The target is the lipoprotein NlpC from Gammaproteobacteria, possibly a single domain of it.

Target sequence: MNVPLSSSPSFTNVYKEWKGTPYKLGGTTQKGIDCSAFVQVGFADVLNMQLPRTTAEQARKGKWVDIKALKKGDLVFFKTGRRLRHVGIYMGNSEFLHASTSQGVMISNLKNPYWQRTYWQARRITP

Starting minibinder sequence: SDEEEDFLDFAVEIVNQAIESGNLNVERILKRMREHAKEYGISRRAFARVFKRVVEKMMKSSGKNREAIRLLIDKQPAFIKALDR

Every structure and effect described here is a prediction, and none comes from a measurement.

What happens when the binder receives E5→Q + D9→S + R32→Y? The round is computed to be very unfavorable, and no reliable complex emerges. In the starting design, D9 on the first helix forms a salt bridge with target R82, while E5 and R32 only graze the target. Losing that charge pair may contribute.

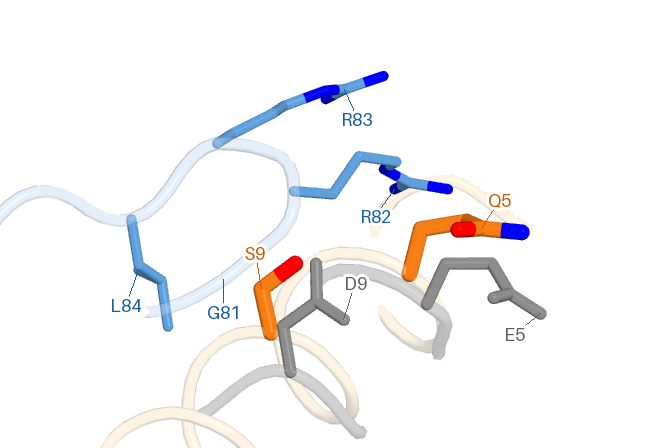
D9→S and E5→Q, overlaid on the earlier pose near target R82 and R83, with old side chains gray, new ones orange and target residues blue. Throughout, dashed lines are the polar contacts of just the one model drawn; a bond that most other predictions lack is treated as absent in the text.

How does F10→L + I14→T + Q17→E fare? The modelled interaction gets much weaker. Binder T14 and E17 hydrogen-bond to target T101, but L10 loses the phenylalanine's contact with target Y23, and binder D9 loses its salt bridge. E17 also lands between the binder's E13 and E20, possibly crowding negative charges together.

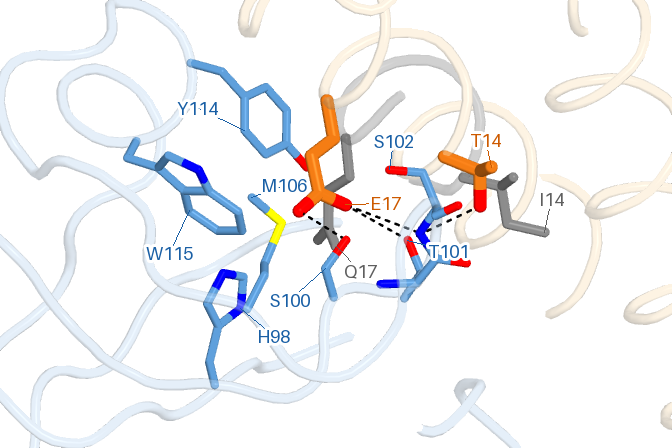
Q17→E and I14→T beside target S100, T101 and S102.

What about E13→Q + I14→T + Q17→E + E20→A? This is computed to be favorable, and all four edits carry forward. Binder Q13 keeps the hydrogen bond to target T80, T14 adds one to T101, and E17 bonds to S100 and T101. A20 trades side-chain bonds for a backbone bond to target N112. Unlike the previous round, this one keeps F10 and removes the acids flanking E17, which may suit that glutamate.

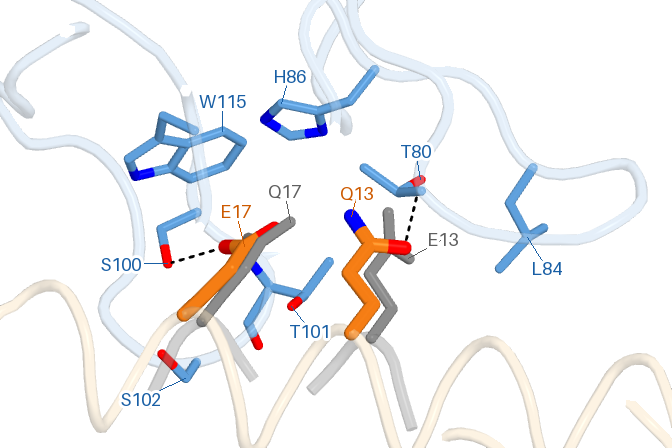
Q17→E and E13→Q near target T80, S100 and T101.

Where does D6→Y + E17→V + A18→N + A20→S lead? Against the best design so far, the modelled interaction weakens sharply, leaving the binder's placement uncertain. Valine cannot supply E17's hydrogen bonds, and tyrosine cannot replace D6's salt bridges to target R82 and R83. Either loss could matter.

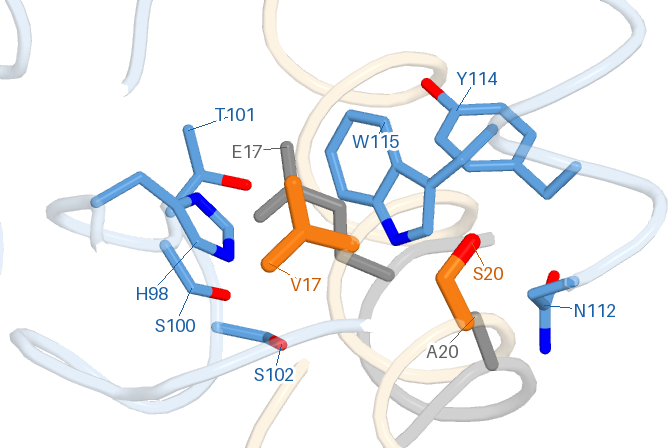
E17→V and A20→S, overlaid on the earlier pose near target S100, T101 and N112.

What follows from D6→E + Q13→L + A20→S? The combination is computed to be highly unfavorable, with no dependable pose. Leucine lacks the amide that binder Q13 offers target T80, a plausible cost, though the other edits cannot be cleared.

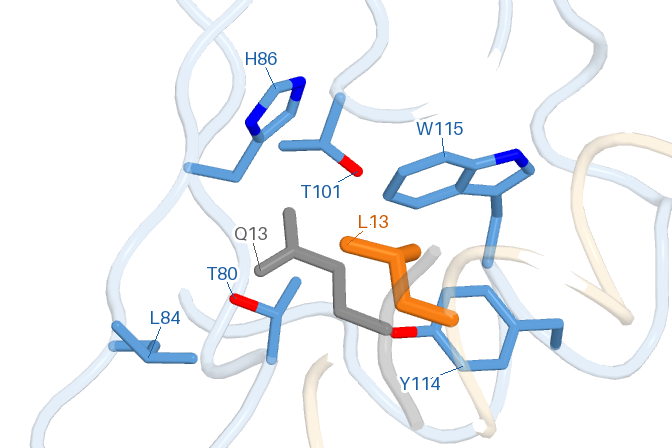
Q13→L near target T80, L84 and H86.

How does the binder respond to F10→M + Q13→E + T14→L? The modelled interaction gets weaker. Binder M10 still touches target T101 and E13 still bonds to T80. However, L14 gives up threonine's hydrogen bond to T101, and an acid returns beside binder E17, which stops packing against target S100.

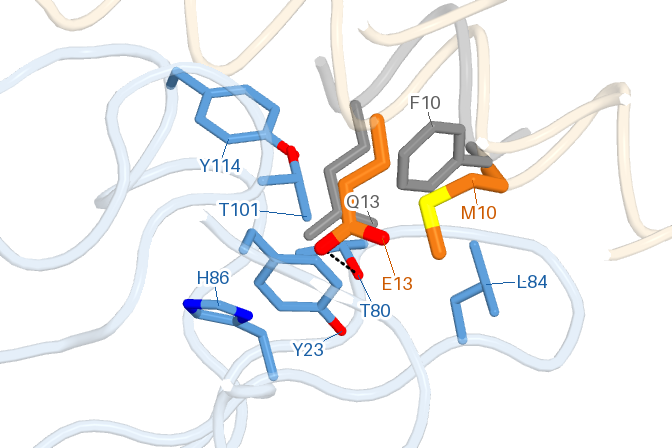
Q13→E and F10→M near target T80, L84 and T101.

What does N16→H + E17→K + A18→E + E39→P do? It is computed to be very unfavorable, and the model cannot place the binder with confidence. Lysine puts a hydrogen-bond donor where E17 accepted bonds from target S100 and T101. Proline may also distort the binder's second helix.

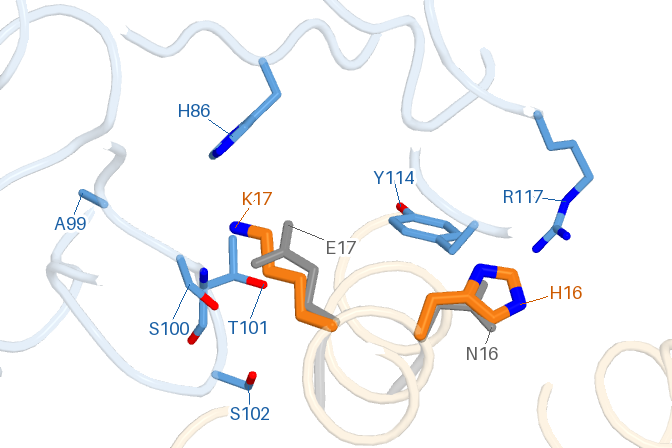
E17→K and N16→H, overlaid on the earlier pose near target S100, T101 and Y114.

And E5→L + F10→L + E17→I + R28→H? The modelled interaction weakens. Binder I17 rests against target S100, S102 and W115 without hydrogen-bonding, and the binder's A18 and N23 lose bonds too. New bonds from binder H28 and H36 to the target backbone apparently do not compensate.

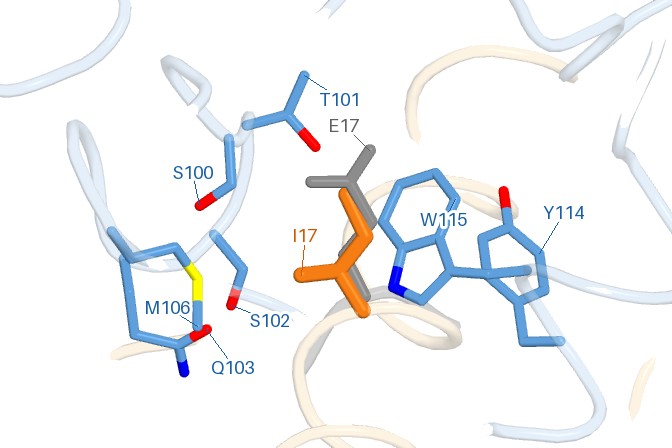
E17→I among target S100, S102 and W115.

What comes of E5→D + A20→S + R32→A? The modelled interaction is essentially unchanged, so the edits are not kept. Binder D5 touches target R82, S20 retains the backbone bond to N112 and reaches Y114, and R32 had little contact to lose. Serine at 20 therefore seems an unlikely sole cause of the earlier setbacks.

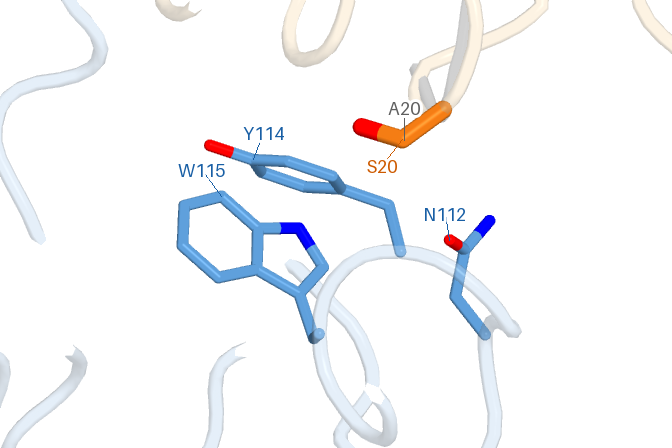
A20→S beside target N112, Y114 and W115.

How about D6→Y + D9→G + E17→W + A18→L? The computed effect is severely unfavorable, and no trustworthy complex forms. The binder loses acids facing the target's R82–R83 loop, glycine may loosen the helix, and a bulky ring replaces E17's hydrogen-bonding carboxylate.

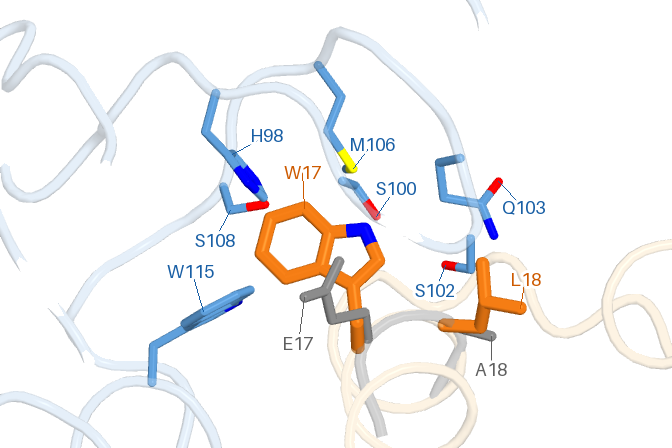
E17→W and A18→L, overlaid on the earlier pose near target S100, S102 and W115.

What is the effect of Q13→H + E17→I + A20→M? The modelled interaction becomes far weaker. Binder H13 and M20 both pack against target Y114, and H13 bonds to it, but the side-chain hydrogen bonds from these positions to T80, S100 and T101 disappear. Extra packing seems a poor substitute for them.

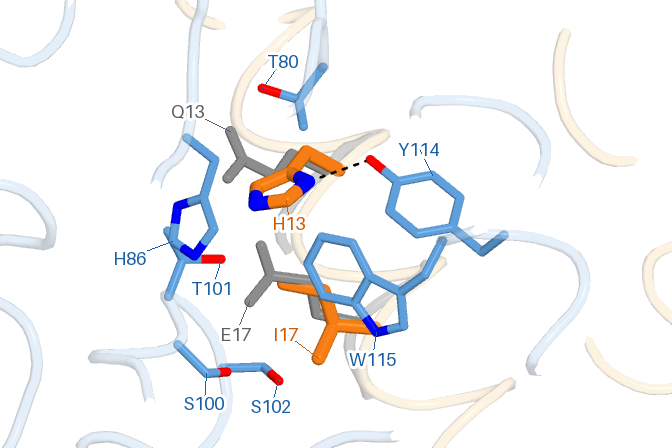
E17→I and Q13→H near target T80, S100, Y114 and W115.

How does D2→H + Q13→R + E17→Y + Y40→N turn out? It is computed to be strongly unfavorable, with the docking left unresolved. The edits remove binder D2's salt bridge to target R82, replace the polar anchors at 13 and 17, and shrink Y40, which lay against target L25. Their separate costs are unknown.

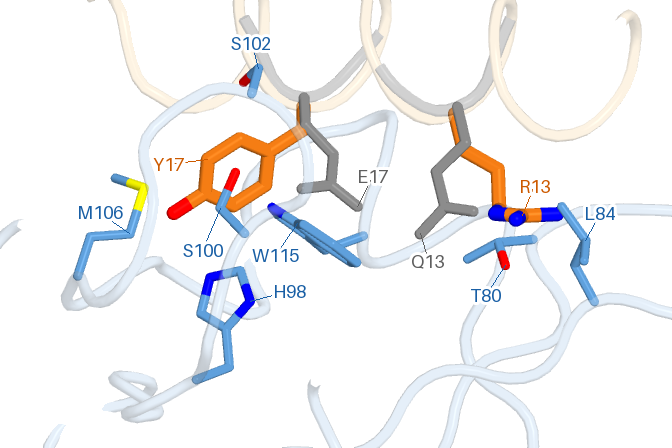
E17→Y and Q13→R, overlaid on the earlier pose near target T80, S100 and W115.

What results from L8→F + S21→A + R32→K + S62→G? The modelled interaction gets stronger, and this becomes the best design so far. Binder K32 bonds to the backbone of target Y23, which the arginine did not, and D2 gains a salt bridge to R83. A21 keeps serine's packing on target Q103 and may steady the helix. Binder F8 and G62 make no lasting target contact, so contacts do not reveal their part.

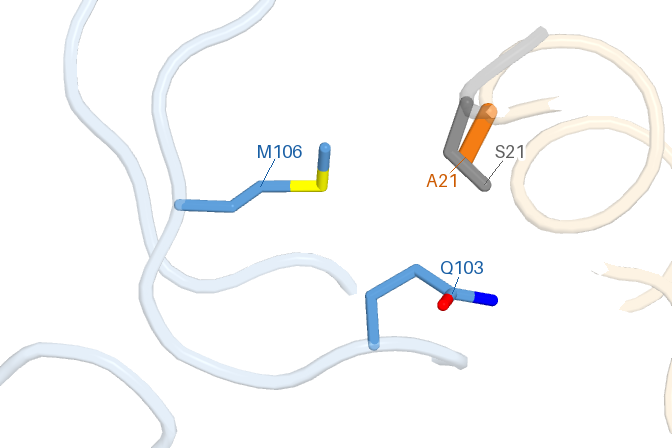
S21→A beside target Q103 and M106.

What happens with D2→Y + D6→L + E17→D + A18→L? These are computed to be very unfavorable, and the binder has no convincing position. Both acids that paired with target R82 and R83 are gone, and aspartate may be too short to reproduce E17's bonds.

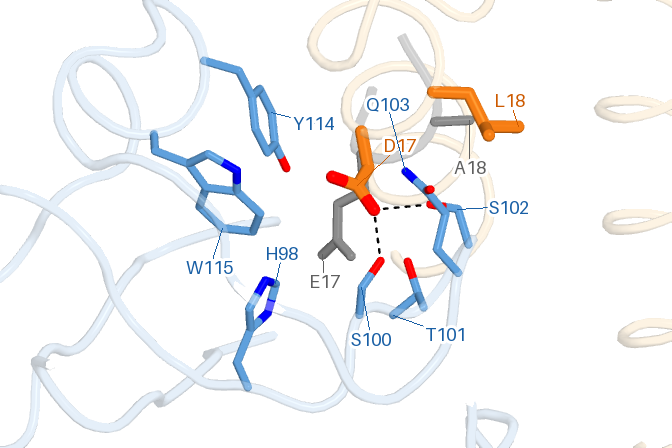
E17→D and A18→L near target S100, T101 and S102.

Where does E3→R + F10→L + H36→F take the design? The modelled interaction strengthens, and all three edits are kept. Binder L10 packs against target L25 and L84, where F10 touched T101. F36 settles against target Y23, where histidine only brushed L25, while binder R3 has no stable contact. L10 also appeared in losing rounds, so any benefit may depend on neighbors such as F36.

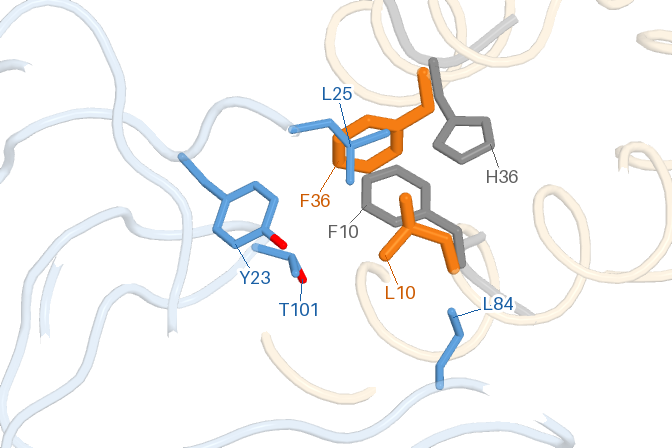
F10→L and H36→F near target Y23, L25 and L84.

What about D2→V + E17→D + A20→L + Y40→F? The round is computed to be markedly unfavorable. Binder D17 still bonds to target S100 but no longer to T101, suggesting that length matters as well as charge. V2 forfeits the salt bridges to target R82 and R83, while L20 and F40 maintain packing.

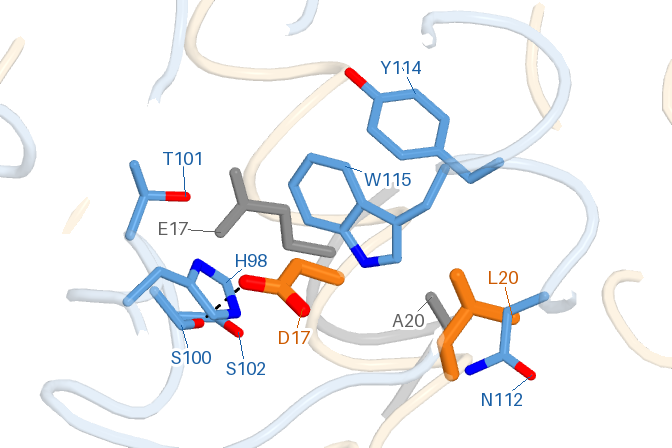
E17→D and A20→L near target S100, T101, N112 and Y114.

How does D6→E + Q13→A + T14→P + F36→Q fare? The modelled interaction gets weaker. Binder E6 loses the salt bridge to target R83, A13 the hydrogen bonds to T80 and H86, P14 the bond to T101, and Q36 the packing on Y23. Proline may additionally strain the helix.

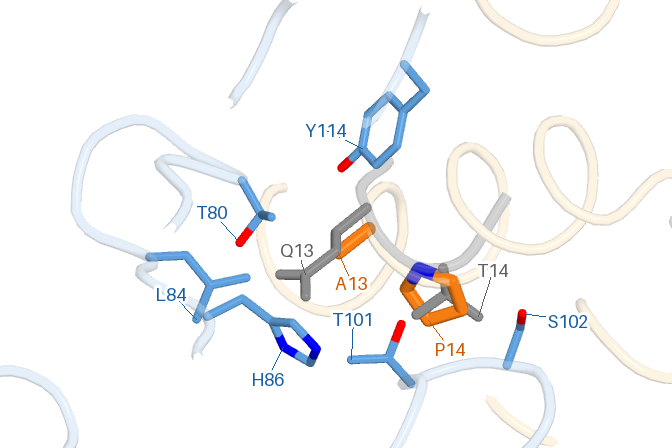
Q13→A and T14→P near target T80, H86 and T101.

What does Q13→L + A18→L + A20→L + N23→H bring? The computed outcome is very unfavorable, even with E17 still hydrogen-bonded. Binder L13 reaches target Y114 and W115 but cannot bond to T80 or H86. L18 loses the backbone bond to target S102, and H23 the bonds to Q103. Larger side chains may keep the helix from seating closely.

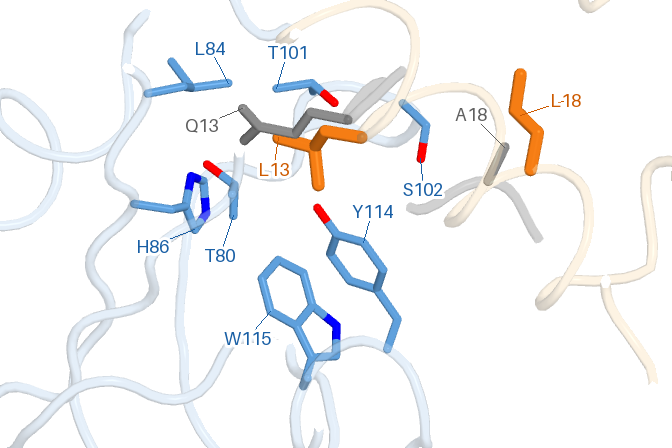
Q13→L and A18→L near target T80, H86 and S102.

What follows from Q13→E + T14→I + E17→Q + A20→E? The modelled interaction weakens with these starting residues restored. Binder E20 regains bonds to target S108 and W115, but I14 and Q17 no longer bond to T101's side chain, and A18 loses its bond to S102. This supports the earlier four edits as a group without singling one out.

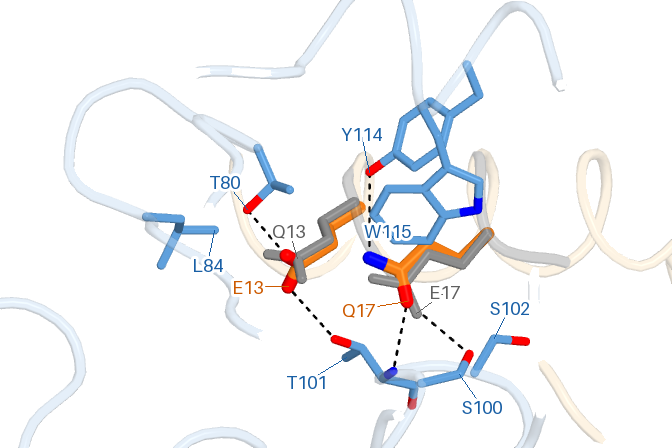
E17→Q and Q13→E near target T80, S100, T101 and Y114.

The best design overall combines E13→Q + I14→T + Q17→E + E20→A, then L8→F + S21→A + R32→K + S62→G, then E3→R + F10→L + H36→F. Its modelled interaction is much stronger than the starting design's, and its interface is confidently predicted.

Final sequence: SDREEDFFDLAVQTVNEAIAAGNLNVERILKKMREFAKEYGISRRAFARVFKRVVEKMMKSGGKNREAIRLLIDKQPAFIKALDR

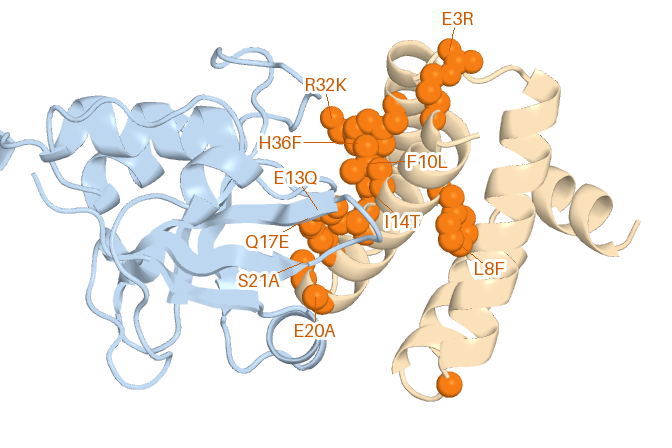
The final complex, with the target pale blue, the binder pale orange and side chains that differ from the start as orange spheres.

For this target, the predictions favor a helix with a polar center: binder Q13 bonding to target T80 and H86, T14 to T101, and E17 to S100 and T101. They favor acids at binder positions 2, 6 and 9 along the target's R82–R83 loop, small residues at 18, 20 and 21, and N23 bonding to target Q103. Alongside, binder L10, F36 and Y40 cover the hydrophobic target residues Y23, L25 and L84, while K32 reaches Y23's backbone.

The predictions disfavor replacing or shortening E17, flanking it with acids, removing the acids that face the target's arginines, and trading central hydrogen bonds for hydrophobic bulk. Because every round combines edits, these preferences are inferences from groups of changes.